# Reading a minibinder interface with a Rap1a domain protein

The target, a Rap1a immunity protein domain-containing protein from Sphingomonadaceae: MMFRTALPLATVAALGLAAAPASAGFYSGEQLLEICTAKRSTPDYLEKTYECVAYITGAVDAFNTTREVNKLKSCIPGKVTVGQLREVTVDYLLANAKERDGSASTLVFAATRKAWPCPKGKAKSRR

The starting binder, 81 residues long: DELDLEEILKMLLSDDPKSLKKLERLMIKEGGYSEEEAKDFIRLAKKAKKTGSPEDKKKVLREFHLFMRMYNPKEARKLIQ

Computed backbone of the complex, before any changes:
């Protein structure tokens, strides 16, 4: 009985299913919207809402740190609360459905820039 | 001028309806709550006081911690879940 079936060699390429897109952040805008809009009636409401506000806080802290290192001011007023950051982020995500497959951190940044635009003297793009 | 945990907890625990209304407004204006979300929380807080239900009191305190996390994270760290 000769084992002439070369069956195993063709299966390796088909198992490439483990390759995740390398370009996405850890969270998409759709994932962020889902955890930030959990209904109070669901068992997971508190867990998802904590995850939402922790993500948004971390993203805002990171880009404020990057601006500070580059000697730029944050344009977010110092009195803005985490709850207000969630509100503007959710509003932005709801208004921009076509962008939700992108990185959540990029969308948090875009949301805060829409809500609190930098004064023109702080913008870098000048012609 | 951010309120500390003691000031806000006094609003939650007060028998004065004006104190609970003040908390409701704070949740909306600075906590990012919708009007419906804030009203639902205040309704739960009133129910917990009226019934004395340990389950309702636990739900109130868990959501109160979440609100404090959204309003003043540094003060929220003084609470233990």
């Amino acid at each position: 009985m000769m084992f002439r079936t070369a069956l195993p060699l063709a299966t390796v390429a088909a198992l490439g299913l483990a390759a995740a897109p390398a370009s996405a952040g850890f969270y998409s805008g759709e994932q962020l919207l889902e955890i930030c809009t959990a209904k109070r009636s669901t068992p997971d409401y508190l867990e998802k809402t904590y995850e939402c506000v922790a993500y948004i806080t971390g993203a805002v802290d990171a880009f404020n740190t990057t601006r500070e290192v580059n000697k730029l001011k944050s344009c977010i007023p110092g009195k803005v609360t985490v709850g207000q950051l969630r509100e503007v982020t959710v509003d932005y995500l709801l208004a921009n459905a076509k962008e939700r497959d992108g990185s959540a951190s990029t969308l948090v940044f875009a949301a805060t820039r829409k809500a609190w635009p930098c004064p023109k003297g702080k913008a870098k793009s000048r012609r | 001028d951010e309120l500390d945990l003691e000031e806000i907890l006094k609003m939650l625990l007060s028998d004065d309806p004006k104190s609970l209304k003040k908390l409701e407004r704070l949740m909306i204006k600075e906590g990012g709550y919708s009007e419906e979300e804030a009203k639902d929380f205040i309704r739960l807080a009133k129910k917990a006081k009226k019934t004395g239900s340990p389950e309702d009191k636990k739900k109130v305190l868990r959501e109160f911690h979440l609100f404090m996390r959204m309003y003043n994270p540094k003060e929220a760290r003084k609470l233990i879940q």

The site spans a target loop bearing Arg40, a helix presenting Tyr45, Leu46, Thr49, Tyr50 and Val53, and a loop-to-helix stretch from Lys79 to Glu87. The binder's helix 2 meets that stretch, helix 3 faces Arg40, and helix 4 reaches all three regions.

Every structure and outcome here is computed, and none comes from a binding experiment. Each mutant alters the binder and is compared with its parent, the incumbent, which is the best design so far.

## Around target Thr81 and Arg40

What does glycine 31 to alanine do?

Prediction: The mutant ties with the incumbent, which stays. This binder loop residue grazes target Thr81 and Gly83, and the added methyl brings only a brush with target Arg86.

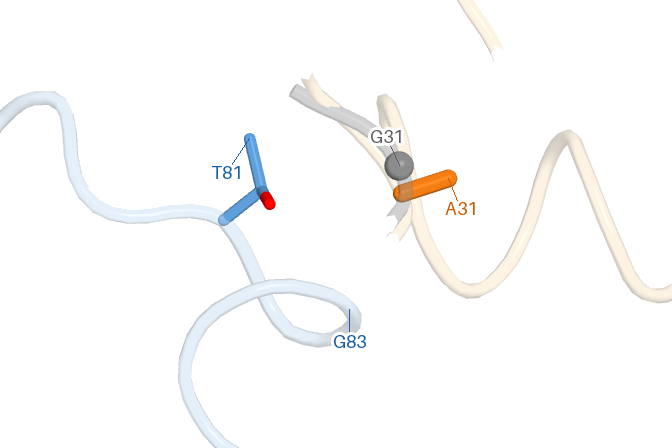
Glycine 31 to alanine near target Thr81 and Gly83, with the old side chain gray, the new orange and target residues blue. Only one of the repeated predictions is pictured each time, with dashes for its possible hydrogen bonds; only those that persist from model to model count as bonds in the text.

How does glutamate 37 to aspartate fare in helix 3?

Prediction: It outperforms in silico and becomes the incumbent. The shorter acid still rests against target Arg40 but gives up a salt bridge to target Arg86, so the contacts do not explain the gain.

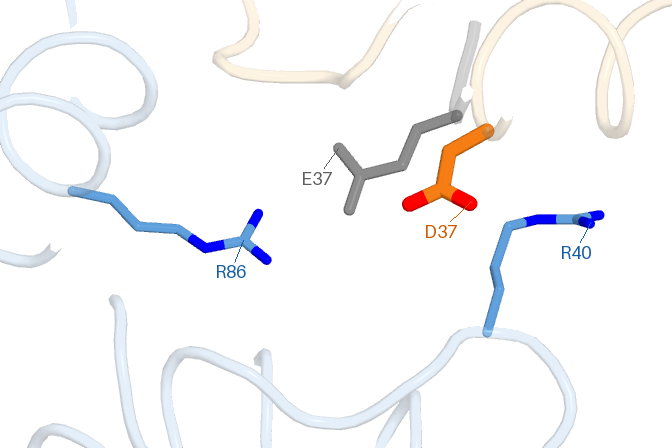
Glutamate 37 to aspartate, with target Arg40 and Arg86.

What follows from lysine 29 to tyrosine plus glutamate 30 to tyrosine?

Prediction: The pair performs comparably and is not kept. These positions hydrogen-bond to target Gln84 and Thr81, respectively, through their own backbones, which probably makes the side chains exchangeable. Extra packing against Thr81 brings no evident benefit.

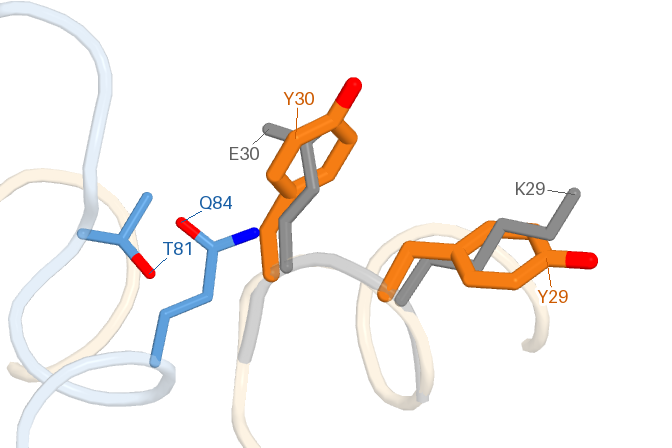
Lysine 29 and glutamate 30 to tyrosine, beside target Thr81 and Gln84.

## Helix 4 and its surroundings

What if aspartate 37 to asparagine accompanies leucine 66 to phenylalanine?

Prediction: The mutant underperforms heavily in silico. Binder Leu66 nestles among target Tyr45, Leu46, Thr49 and Tyr50; phenylalanine keeps only Leu46 and Tyr50. Asparagine finds hydrogen bonds to target Ala38 and Arg40, but the binder shifts and its His65 loses a hydrogen bond to Tyr50. The ring may fit poorly, though either mutation could be responsible.

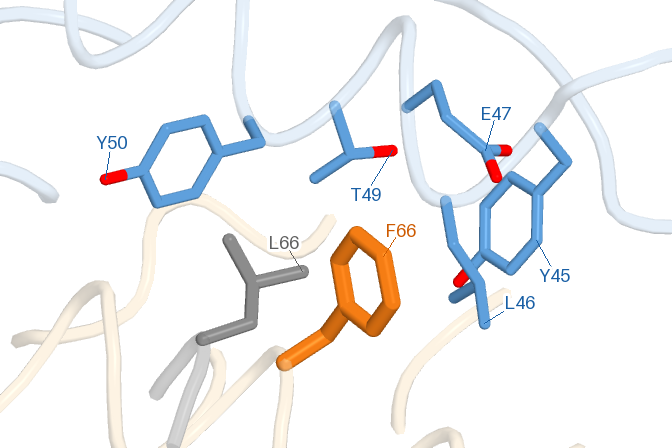
Leucine 66 to phenylalanine among target Tyr45, Leu46, Glu47, Thr49 and Tyr50.

What comes of tyrosine 71 to serine?

Prediction: Serine underperforms in silico. Both residues merely skim target Thr81, leaving the loss unexplained by contacts.

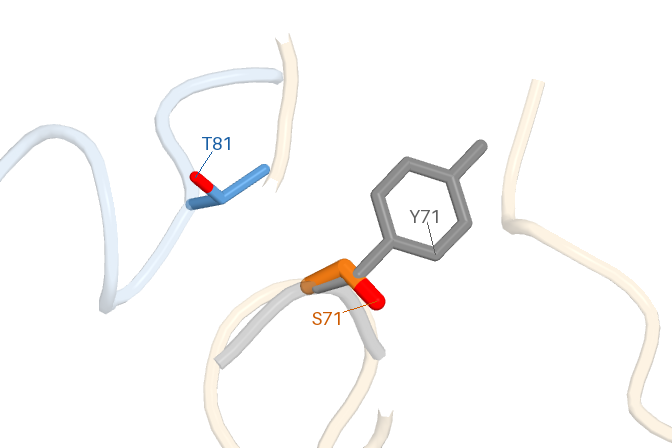
Tyrosine 71 to serine near target Thr81.

How do glutamate 30 to glutamine and arginine 69 to proline fare together?

Prediction: They underperform by a wide margin in silico, and the binder cannot be placed reliably. In the incumbent, Glu30's backbone bonds to target Thr81 and Arg69 lies against target Tyr50. Proline lacks the amide hydrogen a helix uses and may disturb helix 4, but this pair cannot isolate that effect.

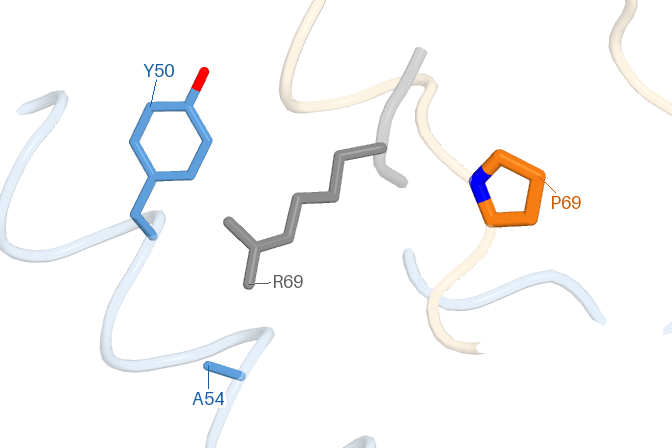
Arginine 69 to proline, overlaid on the earlier pose, with target Tyr50 and Ala54.

What about glutamate 63 to isoleucine?

Prediction: In silico it underperforms severely, with no dependable binding arrangement. Glutamate forms a salt bridge with target Arg40, and a hydrocarbon side chain presumably fails because it cannot pair with that charge.

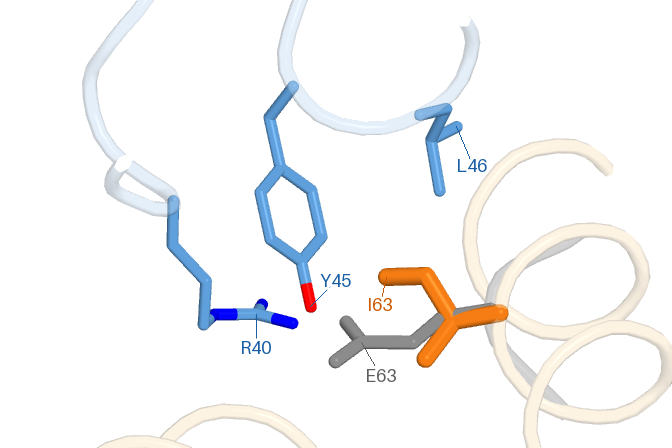
Glutamate 63 to isoleucine, with target Arg40, Tyr45 and Leu46.

How does tyrosine 71 to phenylalanine compare?

Prediction: It draws level, and the incumbent stays. Contact with target Thr81 remains faint. Taken with serine, this suggests the ring matters more than the hydroxyl, perhaps within the binder's own fold.

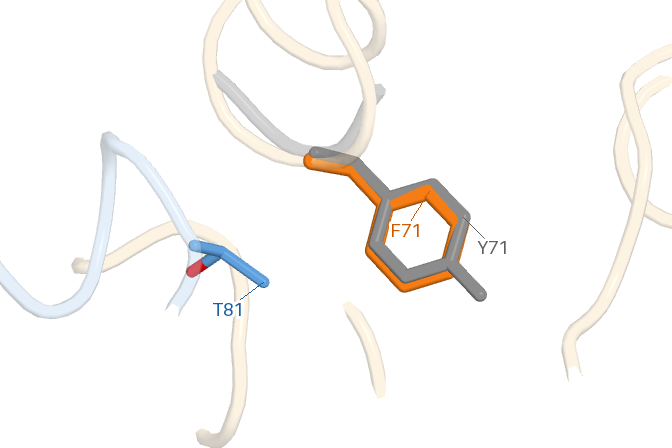
Tyrosine 71 to phenylalanine near target Thr81.

What happens with glutamate 63 to phenylalanine and methionine 70 to aspartate?

Prediction: The mutant greatly underperforms in silico, and its placement is uncertain. It removes an acid paired with target Arg40 and puts charge where methionine packs against target Val53 and Gly83. Either change could be costly.

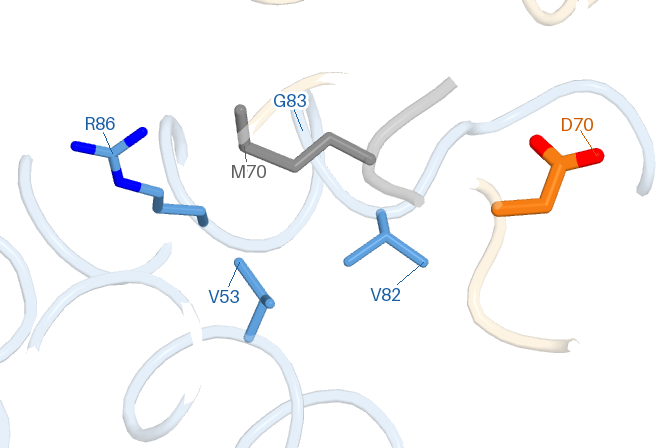
Methionine 70 to aspartate, overlaid on the earlier pose, with target Val53, Val82, Gly83 and Arg86.

And methionine 70 to valine alone?

Prediction: Valine underperforms sharply in silico, yielding no trustworthy complex. Besides packing, binder Met70 makes backbone-to-backbone hydrogen bonds with target Val82 and Gly83. Valine is hydrophobic too, but its short, branched shape may lack the reach or disturb that geometry.

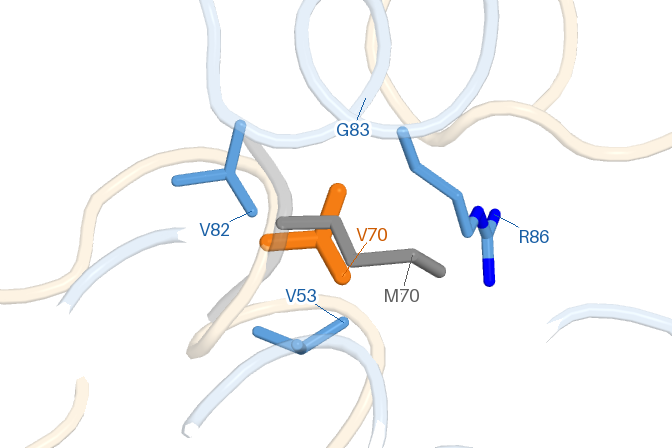
Methionine 70 to valine, with target Val53, Val82, Gly83 and Arg86.

Where do glycine 32 to serine and glutamate 63 to glutamine lead?

Prediction: Together they underperform badly in silico. Serine turns glancing contacts into hydrogen bonds with target Gly83, Gln84 and Glu87, while binder Lys29 loses its bond to Gln84. Glutamine replaces the salt bridge to target Arg40 with a hydrogen bond, although binder Asp37 gains a bridge there. Losing the charge at 63 is a plausible cause, not isolated here.

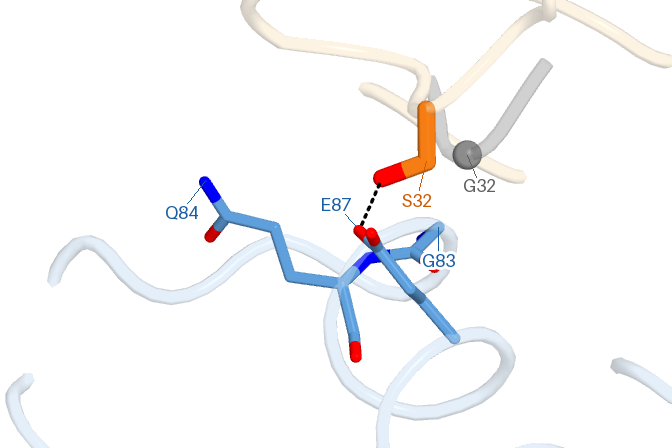
Glycine 32 to serine beside target Gly83, Gln84 and Glu87.

## Beside target Leu46, Tyr50 and Val82

What do proline 17 to glutamate and arginine 62 to glutamate bring?

Prediction: The mutant outperforms the incumbent in silico, and both mutations carry forward. Position 17 has no lasting target contact, and position 62 touches target Leu46 before and after. Altered charge or helix stability might contribute, but the contacts single out neither mutation.

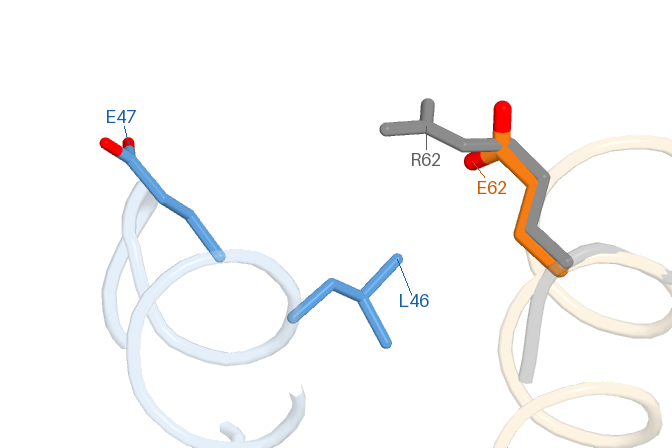
Arginine 62 to glutamate near target Leu46 and Glu47.

What does arginine 69 to proline do by itself?

Prediction: It strongly underperforms in silico. Packing against target Tyr50 gives way to a light touch on target Val82. Binder His65 also loses Tyr50, and binder Asp40 its salt bridge to target Arg40, suggesting a disturbance that spreads.

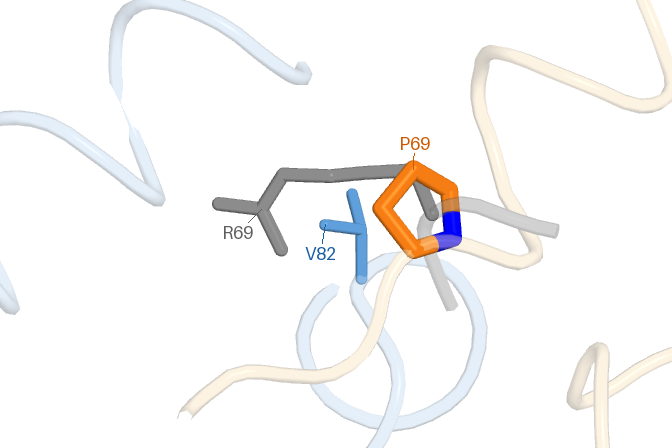
Arginine 69 to proline near target Val82, with the old binder overlaid on the new pose.

What if glutamate 30 to lysine joins arginine 69 to proline?

Prediction: This pair underperforms in silico. Lysine adds packing against target Thr81, and binder Glu63 gains target Tyr45. Yet proline only grazes target Tyr50, and binder His65 and Asp40 lose the same contacts. Lysine may partly cushion the damage.

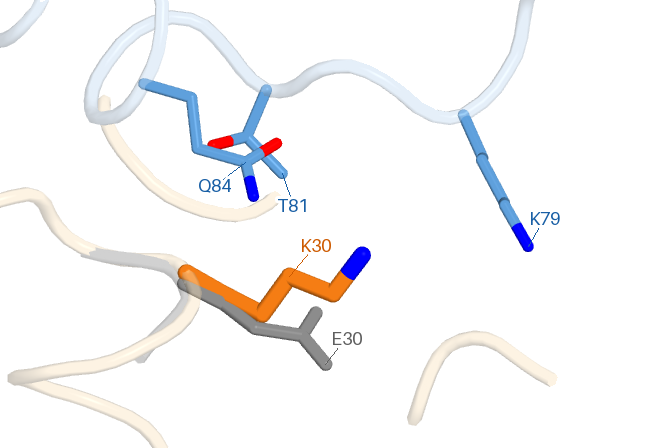
Glutamate 30 to lysine, with target Lys79, Thr81 and Gln84.

How does asparagine 72 to proline fare in the loop after helix 4?

Prediction: In silico, the mutant underperforms. Asparagine has no steady target partner, whereas proline meets target Val82 and binder Tyr71 settles against target Thr81. These added contacts do not account for the decline.

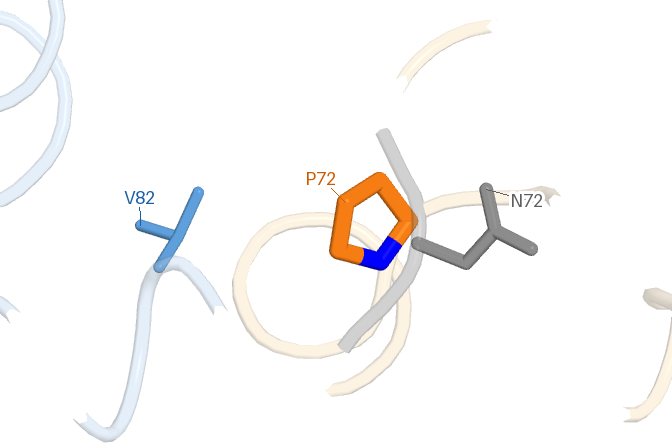
Asparagine 72 to proline beside target Val82.

## From target Gly83 across to Arg40

What results from glutamate 30 to lysine with glycine 31 to alanine?

Prediction: The mutant roughly matches the incumbent and is set aside. Lysine keeps the backbone bond to target Thr81 and adds packing, alanine remains peripheral, and binder Asp40 loses its bridge to target Arg40.

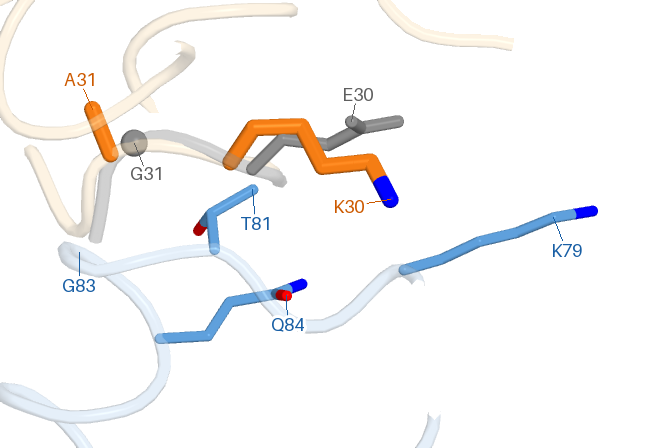
Glutamate 30 to lysine and glycine 31 to alanine, with target Lys79, Thr81, Gly83 and Gln84.

What about methionine 70 to tyrosine?

Prediction: Tyrosine underperforms by a large margin in silico, leaving the binder's position unresolved. A rigid ring may not fit where flexible methionine lies against target Val53 and Gly83.

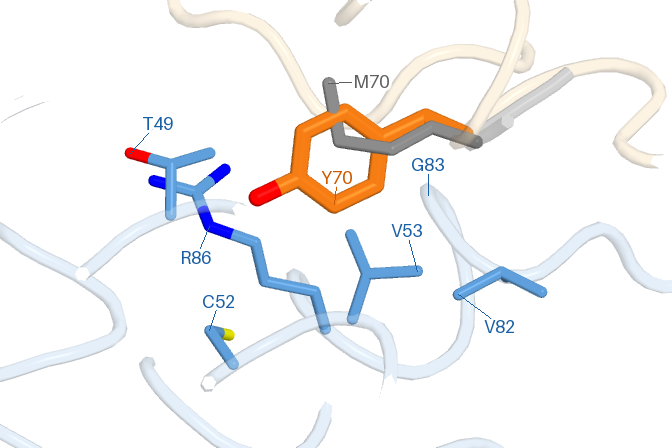
Methionine 70 to tyrosine among target Thr49, Cys52, Val53, Val82, Gly83 and Arg86.

How do glutamate 30 to lysine and leucine 44 to glutamate combine?

Prediction: They outperform in silico, and both are kept. Leucine hardly reaches target Arg40, whereas glutamate forms a salt bridge with it. Binder Asp40 loses its own bridge, and binder Glu62 leaves target Leu46. Lysine again packs against target Thr81. The new bridge is a plausible contributor, but neither mutation is tested alone.

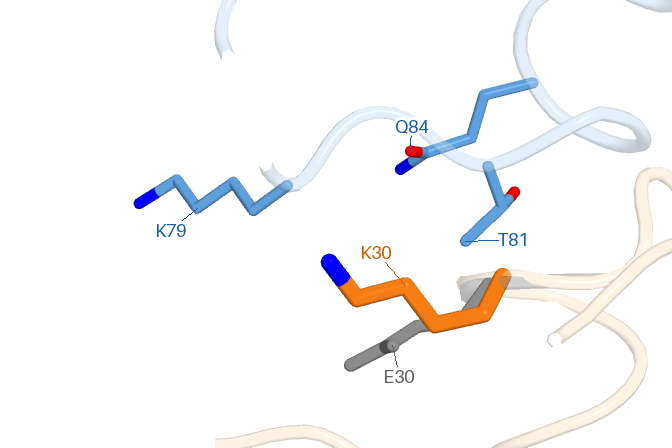
Glutamate 30 to lysine beside target Lys79, Thr81 and Gln84.

## The whole interface

The best design carries proline 17 to glutamate, glutamate 30 to lysine, glutamate 37 to aspartate, leucine 44 to glutamate and arginine 62 to glutamate. It far outperforms the start in silico, with a confidently predicted interface.

Its sequence: DELDLEEILKMLLSDDEKSLKKLERLMIKKGGYSEEDAKDFIREAKKAKKTGSPEDKKKVLEEFHLFMRMYNPKEARKLIQ

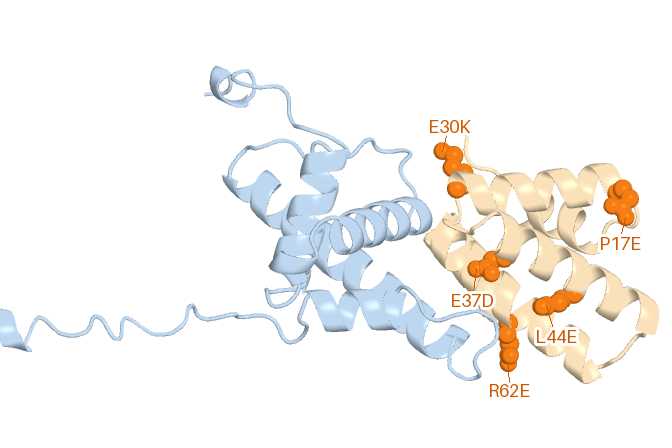
The final complex, with the target pale blue, the binder pale orange and side chains that differ from the start as orange spheres.

The predictions favor acidic binder residues around target Arg40: glutamate at 63, aspartate at 37 and probably glutamate at 44. Against the target's Tyr50 helix, they favor keeping binder His65, Leu66 and Arg69. Binder position 70 appears to need methionine's long, flexible, nonpolar side chain, and 71 an aromatic ring. Positions 29 and 30 bond through their backbones and tolerate more variety.

They disfavor proline at 69 or 72, an uncharged residue at 63, and charged, branched or aromatic replacements at 70. Extra contacts alone do not ensure better predicted binding.